Target, a restriction endonuclease from Clostridium gasigenes: MSGYEFEDFISKLFKKMGYSTSVTKRSGDQGIDVIVEKGDSKIGVQAKCYSGSVGNKAIQETVAGLRFYNCNKGLVVTNNYFTKSAVELAQINDIVLWDRTMLKQKINELF

Starting nanobody (VHH): QVQLVESGGGLVQAGGSLRLSCAASGFTIRLYNMAWYRQAPGKEREWVAAIESILDEPRYADSVKGRFTISRDNAKNTVYLQMNSLKPEDTAVYYCNVESSGGGGEGYDYWGQGTQVTVSA

Predicted structure:
Amino acid sequence: MSGYEFEDFISKLFKKMGYSTSVTKRSGDQGIDVIVEKGDSKIGVQAKCYSGSVGNKAIQETVAGLRFYNCNKGLVVTNNYFTKSAVELAQINDIVLWDRTMLKQKINELF
Amino acid sequence: QVQLVESGGGLVQAGGSLRLSCAASGFTIRLYNMAWYRQAPGKEREWVAAIESILDEPRYADSVKGRFTISRDNAKNTVYLQMNSLKPEDTAVYYCNVESSGGGGEGYDYWGQGTQVTVSA
């Protein structure tokens, strides 16, 4: 699955949960792939479809993107797992993480 | 060093109310899915309620809908279960849980020691 296919899938997942979604521009984006909105919630989502673990870079990019797009919540989603240092950095920066197991759980809940 | 400590259990008459607390340390509850389970003597542990990290939406087992309310106070790093209109069937040890897959990496799948709730007829 390509990164663009994964972003589109994540957008569809949130739409099924009743959220408005918009995919950011692919070139020149600011570390956020999908913006998800419902009520007062504006979530900046970075979607990473990697063969390996997701590291600190993804967290750093997400933090910057939240400020750029004026999001009040941040989420990094992957079809894989996060490194220990990425988990620690996400906790410090108040970023929620969805790894493969959590993503599978959300899919099962909706289908 | 992840710890979950439940409190607020006790003996209450049917129709009464109790509020359970789950104090968490070693992680930030805001970033993880938190849940309550219960286990009556001789029965399997069953899910009662959950509150999701990013969506902040509570979910309930059918047997407790309309009677129980899960909530959290992120400043106190504490999850609550408000139990109203209690029935003898609600008698169980209640456990707090953090879901390991909700936070990435090796995750957290930890349980507290439990707090006893006893509802007399």
């Amino acid at each position: 699955m390509s990164g663009y296919e994964f972003e589109d899938f994540i957008s569809k997942l949130f739409k099924k949960m009743g959220y408005s979604t918009s995919v950011t521009k692919r070139s020149g984006d600011q570390g956020i792939d999908v913006i998800v909105e419902k009520g007062d919630s504006k979530i900046g989502v970075q979607a990473k479809c990697y063969s390996g673990s997701v590291g600190n870079k993804a967290i750093q990019e997400t933090v910057a993107g939240l400020r750029f797009y004026n999001c009040n919540k941040g989420l990094v989603v992957t079809n894989n797992y996060f490194t220990k240092s990425a988990v620690e950095l996400a906790q410090i920066n108040d970023i929620v993480l969805w790894d493969r197991t959590m993503l599978k759980q959300k899919i099962n809940e909706l289908f | 060093q992840v710890q979950l400590v439940e409190s607020g259990g006790g003996l209450v008459q049917a129709g009464g109310s109790l509020r359970l607390s789950c104090a968490a340390s070693g992680f930030t509850i805001r970033l993880y899915n938190m849940a309550w389970y219960r286990q009556a003597p001789g029965k399997e542990r069953e899910w009662v309620a959950a509150i999701e990290s990013i969506l902040d939406e509570p979910r309930y087992a059918d047997s407790v809908k309309g009677r129980f309310t899960i909530s959290r106070d992120n400043a106190k790093n504490t999850v609550y279960l408000q139990m109203n209109s209690l029935k003898p069937e609600d008698t169980a040890v209640y456990y707090c849980n953090v879901e390991s897959s909700g936070g990435g990496g090796e995750g957290y799948d930890y349980w507290g020691q439990g707090t006893q709730v006893t509802v007399s007829a």

Residues are numbered sequentially along each chain, not by an antibody scheme. Every statement about binding rests on a predicted interface, with structures and outcomes alike computed rather than measured.

The site combined a hydrophobic patch with a polar rim. In the binder's CDR2, I54 lay against target I43, K73, V96 and W98, and L55 against target F14 and Y19. Binder E52, E57 and R59 formed salt bridges with target K106, K38 and E109, respectively. CDR1 met target Q91 and D94 through R30, L31 and Y32, while S101 of CDR3 rested on target T101 and M102.

In trial 1, the CDR2 swap E52Y scored below the starting design. The glutamate had paired with target K106, although it also sat near the like charge of target E109. The variant could not be placed reliably, so loss of the salt bridge was only a possible explanation.

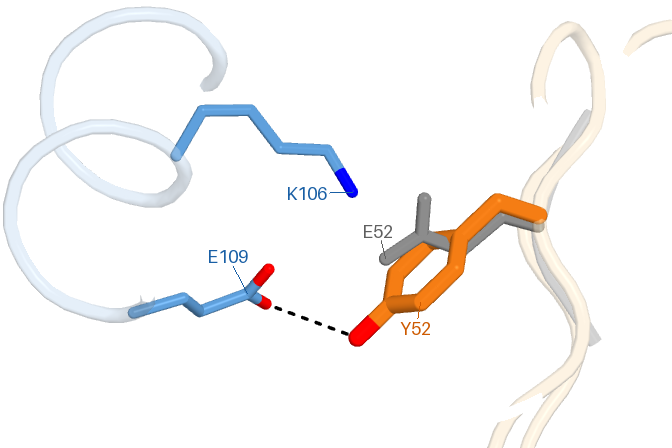
E52Y beside target K106 and E109, with the old side chain in gray, the new one in orange and target residues in blue. These views use one predicted model apiece and draw its polar contacts as dashes; only those that persist from model to model count as bonds in the text.

Trial 2 made the swap N33D in CDR1, and predicted binding was improved. The asparagine had only grazed target M102, whereas the aspartate formed a salt bridge with target K106. Binder E57 also gained a hydrogen bond to target Y19. Adding a complementary charge with little change in size probably explained the gain, and this design became the running best.

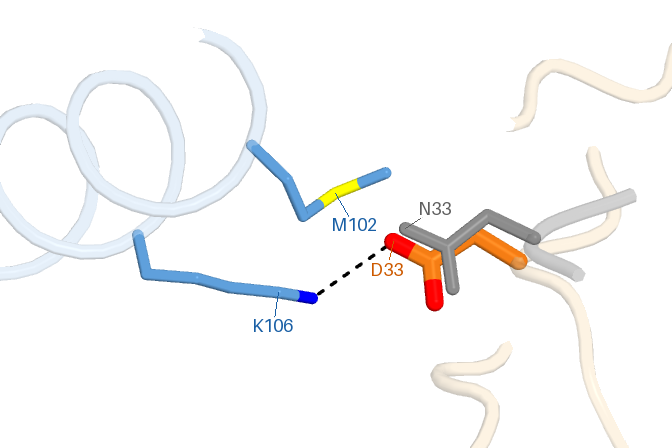
N33D with target M102 and K106.

With I54S in CDR2, trial 3 scored far below the running best. The isoleucine had packed against target I43, K73, L75 and V96, with a backbone hydrogen bond to K73. No dependable pose emerged for the variant, suggesting that a small, polar serine could not replace a branched hydrocarbon on this largely nonpolar surface.

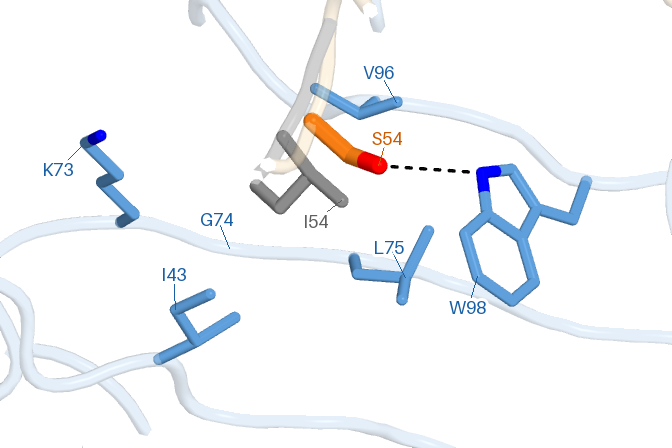
I54S among target I43, K73, G74, L75, V96 and W98.

Trial 4 combined R30K and Y32H in CDR1 and was predicted to be neutral. Lysine preserved the arginine's salt bridge with target D94. Histidine lost the tyrosine's hydrogen bond to target Q91 and found no lasting replacement, so that bond appeared dispensable in this setting. The pair was not carried forward.

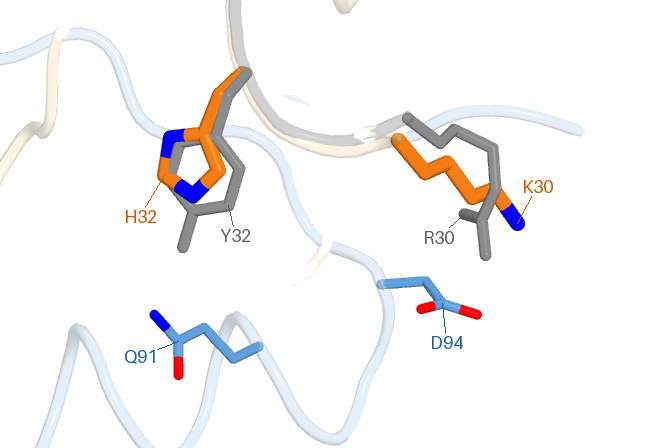
R30K and Y32H with target Q91 and D94.

In trial 5, R30K with L31Y had a strongly negative predicted effect. Binder R30 had paired with target D94, and L31 had rested against target Q91 and D94, but the variant's placement was uncertain. Because lysine had been tolerated in trial 4, the bulky tyrosine was the likelier cause, although it was not tested alone.

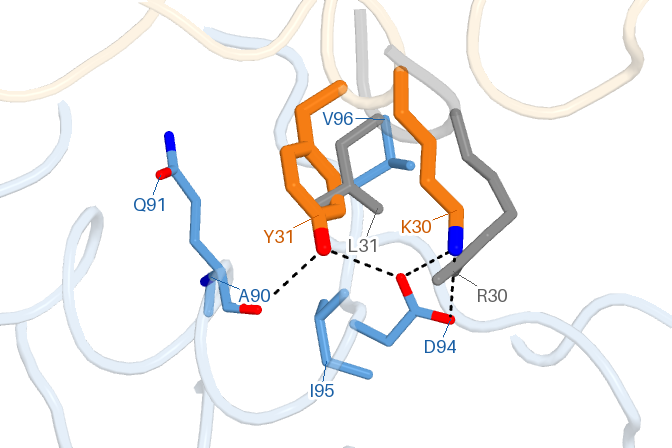
L31Y and R30K near target A90, Q91, D94, I95 and V96.

The CDR3 swap G104P left predicted binding essentially unchanged in trial 6. The glycine had made a backbone-to-backbone hydrogen bond with target F82. Proline, which has no amide hydrogen, lost that bond and leaned on target Y81 instead. The two changes may have offset each other, and glycine was retained.

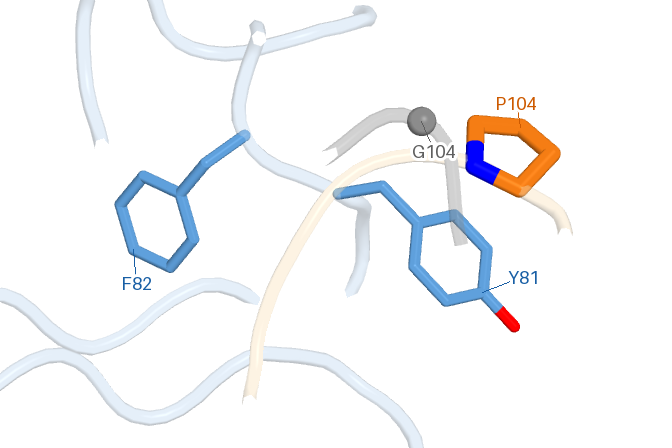
G104P with target Y81 and F82.

Trial 7 introduced L31R in CDR1 and R59K in CDR2, and the modelled interface deteriorated. Binder R31 still packed against target Q91 and D94 and added a hydrogen bond to the backbone of target I95, while K59 kept the salt bridge with target E109. Binder Y32 lost its bond to target Q91, but that loss had been tolerated in trial 4, so the contacts did not clearly explain the decline.

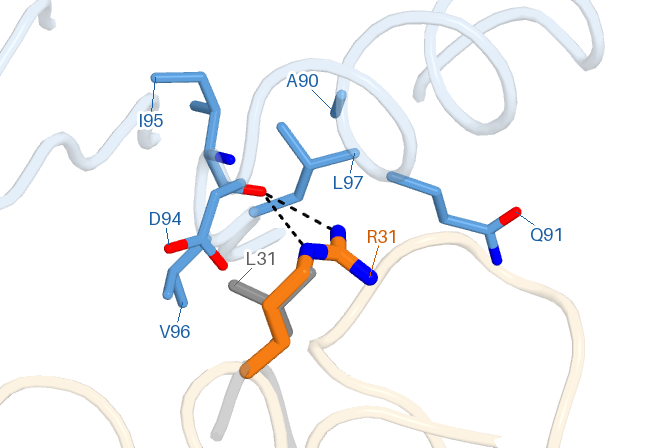
L31R near target Q91, D94, I95 and their neighbours.

In trial 8, D33Q in CDR1 with S101M in CDR3 scored about level with the running best. Glutamine exchanged the salt bridge to target K106 for packing on target M102 and a hydrogen bond to target Q105. Methionine gave up the serine's hydrogen bond to target D99 and only brushed target V87, and binder E57 lost its bond to target Y19. The glutamine's new contacts may have compensated, but neither swap was kept.

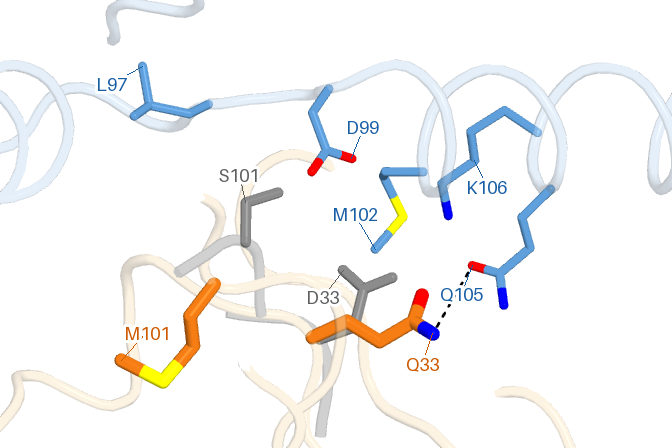
D33Q and S101M with target L97, D99, M102, Q105 and K106.

Trial 9 paired L31Y with G104W and was predicted to be strongly deleterious. The leucine had packed against target Q91 and D94, and the glycine had bonded to the backbone of target F82. Large aromatic rings may have been hard to accommodate at either site, but without a trustworthy pose the cause remained open.

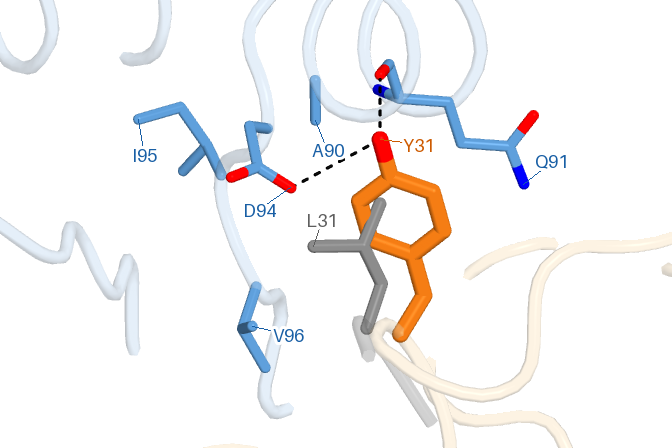
L31Y beside target A90, Q91, D94, I95 and V96.

For E99L in CDR3, tested in trial 10, the predicted effect was negligible. The glutamate's hydrogen bond to target Q105 gave way to leucine packing against target M102, apparently an even exchange of a polar contact for a nonpolar one. The running best still carried N33D alone.

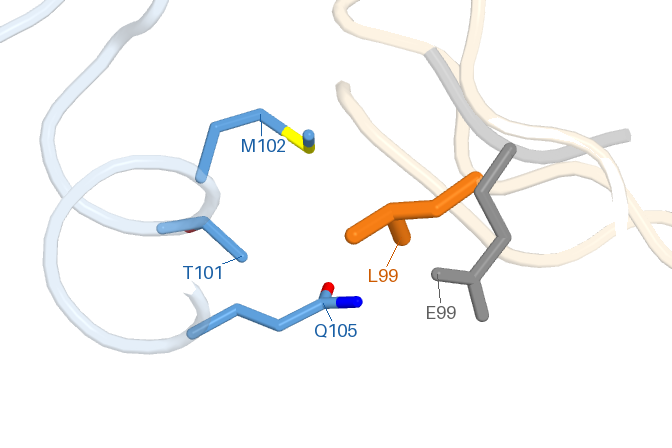
E99L with target T101, M102 and Q105.

Trial 11 combined R30K with E52Y, and the modelled interface improved. Lysine maintained the salt bridge with target D94. Tyrosine gave up the glutamate's bridge to target K106, but packed against and hydrogen-bonded to target E109, where like charges had previously been close. Binder I54 gained contact with target F14, and D56 a backbone hydrogen bond to target Y19, which binder E57 released. Binder R59 left its bridge with target E109 to lie against target L110.

Both swaps were carried forward. E52Y alone had been deleterious in trial 1, and one inference was that binder D33 now satisfied target K106, freeing position 52 to face E109. A contribution from R30K could not be excluded.

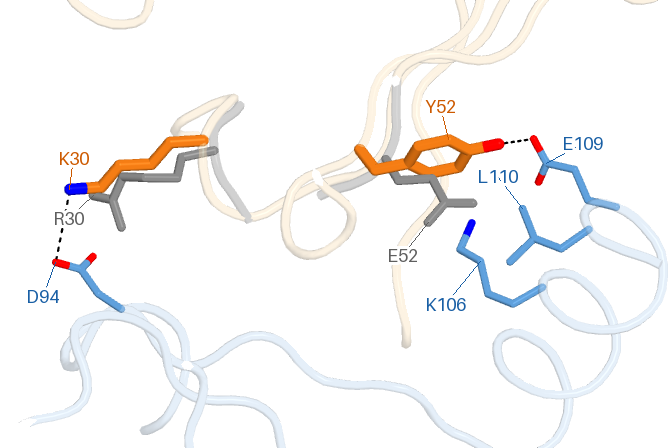
E52Y and R30K with target D94, K106, E109 and L110.

The reversion D33N sharply reduced predicted binding in trial 12. The aspartate had packed against target K106 and formed a salt bridge with it, and the neutral amide yielded no reliable pose. As in trial 1, the binder had an acid at neither position 33 nor 52, supporting the view that this lysine favored a charged partner.

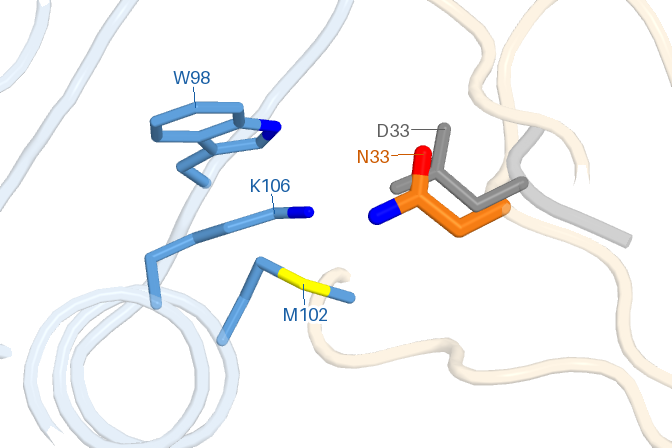
D33N with target W98, M102 and K106.

In trial 13, L31N with S101G scored below the running best. Asparagine hydrogen-bonded to target D94 but lost the leucine's packing on target Q91. The serine had bonded to the backbone of target L97 and D99 and to the D99 side chain, whereas glycine made only glancing contact there. Binder I54 also lost target F14. New packing by binder Y32, W47 and L55 apparently did not make up for these losses, and neither swap could be singled out.

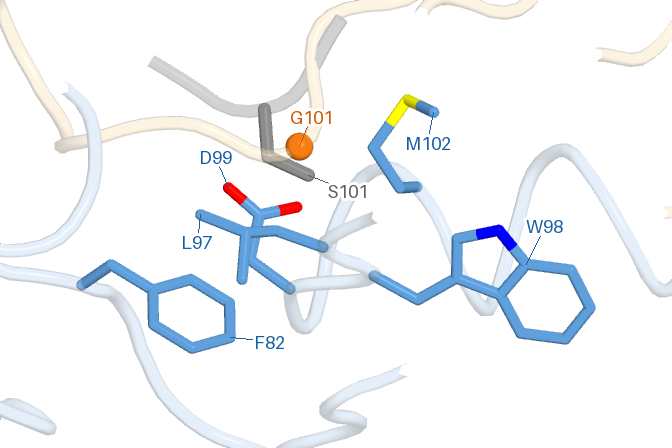
S101G among target F82, L97, W98, D99 and M102.

Trial 14 placed E99V and G103R in CDR3, with a negative predicted effect. Valine replaced the hydrogen bond to target Q105 with packing against target M102 and Q105. The glycine had only skimmed target F82, T83, K84 and V87, while arginine lay against K84 and brought two positive charges together. Repulsion was a plausible cause, though the swaps were not separated.

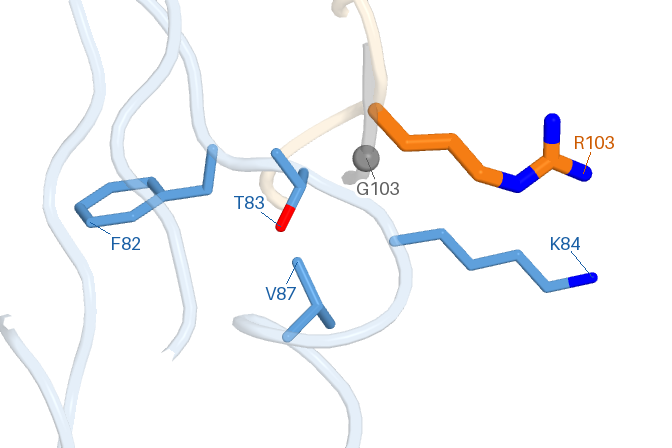
G103R with target F82, T83, K84 and V87.

With L31K and L55N in trial 15, predicted binding was greatly reduced. Binder L31 had contacted target Q91 and D94, and L55 had nestled among target F14, M17, Y19 and L110. The variant could not be positioned with confidence. Both swaps replaced leucine with a polar side chain, so lost nonpolar packing at either site could have been responsible.

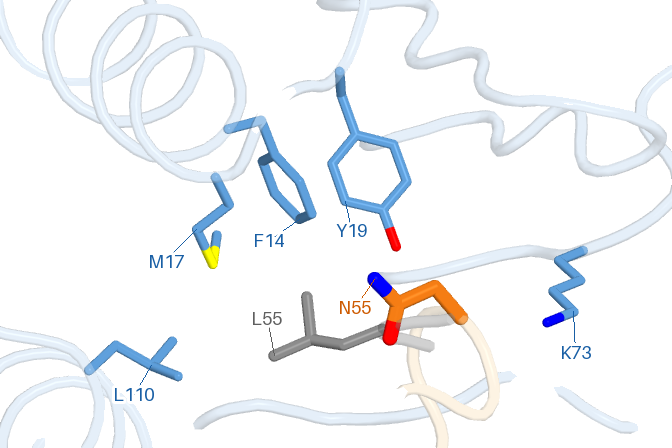
L55N, with the variant laid onto the earlier design's pose, near target F14, M17, Y19, K73 and L110.

Trial 16 tested G26S in CDR1 with D56A in CDR2, and predicted binding was about the same. Position 26 had no persistent target contact before or after. Alanine kept the backbone hydrogen bond to target Y19, while losing the aspartate's side-chain bond to Y19 and its salt bridge with target K38. Those side-chain contacts therefore seemed to add little, and the running best was retained.

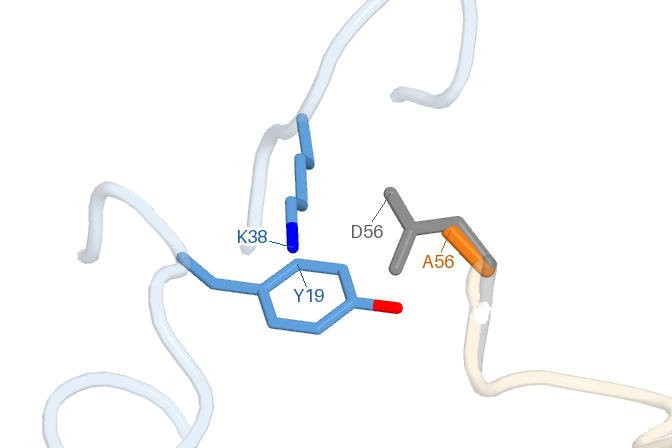
D56A with target Y19 and K38.

In trial 17, the CDR3 swaps S100G and G104D scored far above the running best. Position 100 remained in marginal contact with target M102. Binder D104 kept the backbone hydrogen bond with target F82 and added packing against target K84. In CDR2, I54 gained contact with target W98 and a backbone bond to target Y19, while L55 lost target F14. Binder R59 moved from target L110 to a hydrogen bond with the backbone of target E109.

An acid beside target K84 may have been favorable, although no salt bridge was modelled, and glycine at position 100 may have let the loop settle differently. Neither swap was isolated, and both entered the running best.

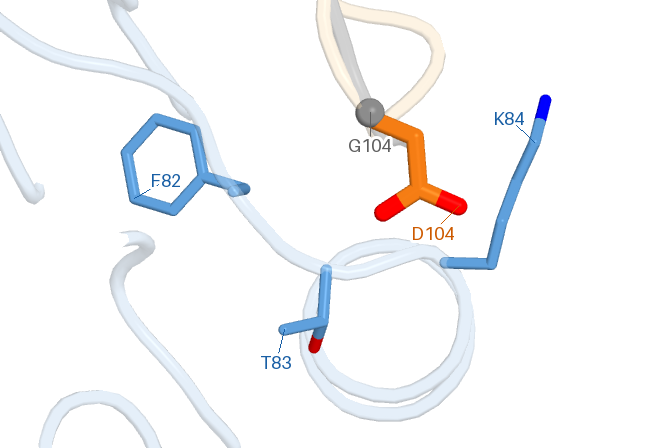
G104D with target F82, T83 and K84.

Trial 18 made the single swap R59H, and the modelled interface deteriorated markedly. Histidine lay against target L110 and lost the arginine's hydrogen bond to the backbone of target E109, probably for lack of reach. The changes spread: binder I54 lost target F14 and Y19, and S101 lost its bond to the backbone of target L97. Together with new packing by binder Y52 and I54, this suggested a shift to a less favorable seating.

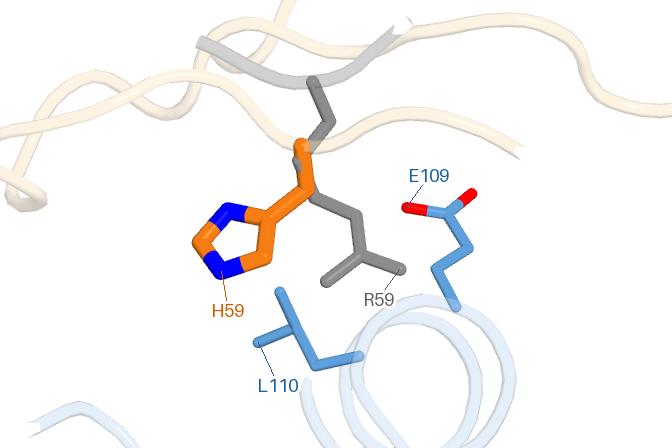
R59H with target E109 and L110.

In trial 19, L31Y with G103F was predicted to be highly deleterious. Tyrosine lost the leucine's packing and scarcely reached target D94, while phenylalanine lay against target T83 and K84, which glycine had only skimmed. Binder K30 lost its salt bridge with target D94, S53 its contact with target V96, and I54 its contact with target F14, despite some new packing elsewhere. Either ring could have displaced the binder, though every pair containing L31Y had scored far below its running best.

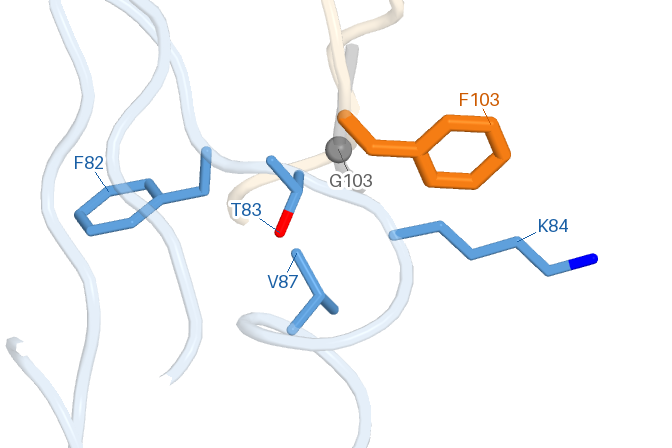
G103F with target F82, T83, K84 and V87.

The best design overall came from trial 17 and carried R30K, N33D, E52Y, S100G and G104D. It scored far above the starting nanobody, and its interface was predicted with confidence.

Final design: QVQLVESGGGLVQAGGSLRLSCAASGFTIKLYDMAWYRQAPGKEREWVAAIYSILDEPRYADSVKGRFTISRDNAKNTVYLQMNSLKPEDTAVYYCNVEGSGGDGEGYDYWGQGTQVTVSA

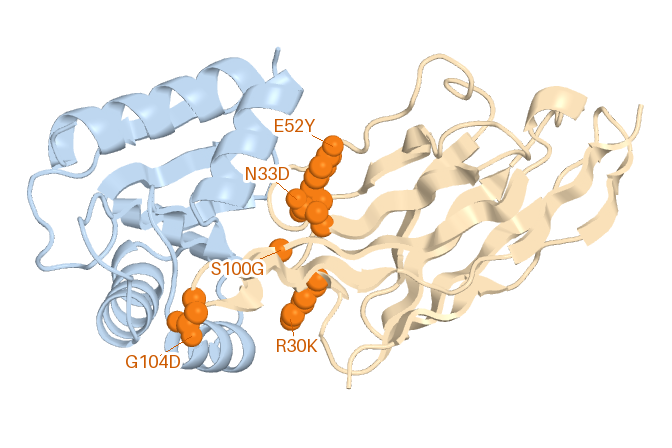
The whole final complex, with the target in pale blue, the binder in pale orange and the side chains that differ from the start as orange spheres.

Taken together, the predictions favored a hydrophobic CDR2 tip, with binder I54 against target F14, I43, L75, V96 and W98, and L55 beside it on target M17. Around this centre they favored an acidic partner for target K106, supplied by binder D33. With that in place, target E109 was well served by binder Y52 and the long side chain of R59. In CDR1, either lysine or arginine at position 30 paired with target D94, and no design that replaced L31 matched one that kept it. In CDR3, the favored arrangement had S101 bonded to target L97 and D99, glycine at 103, and G100 together with D104, which met target F82 and K84.

The predictions argued against serine at binder position 54, histidine at 59, and leaving both 33 and 52 without an acid. Less certainly, because these swaps came in pairs, they disfavored tyrosine or polar residues at 31, asparagine at 55, glycine at 101, and bulky or positive side chains at 103 near target K84. Binder positions 26, 32, 56 and 99 each accepted at least one replacement with little change in predicted binding.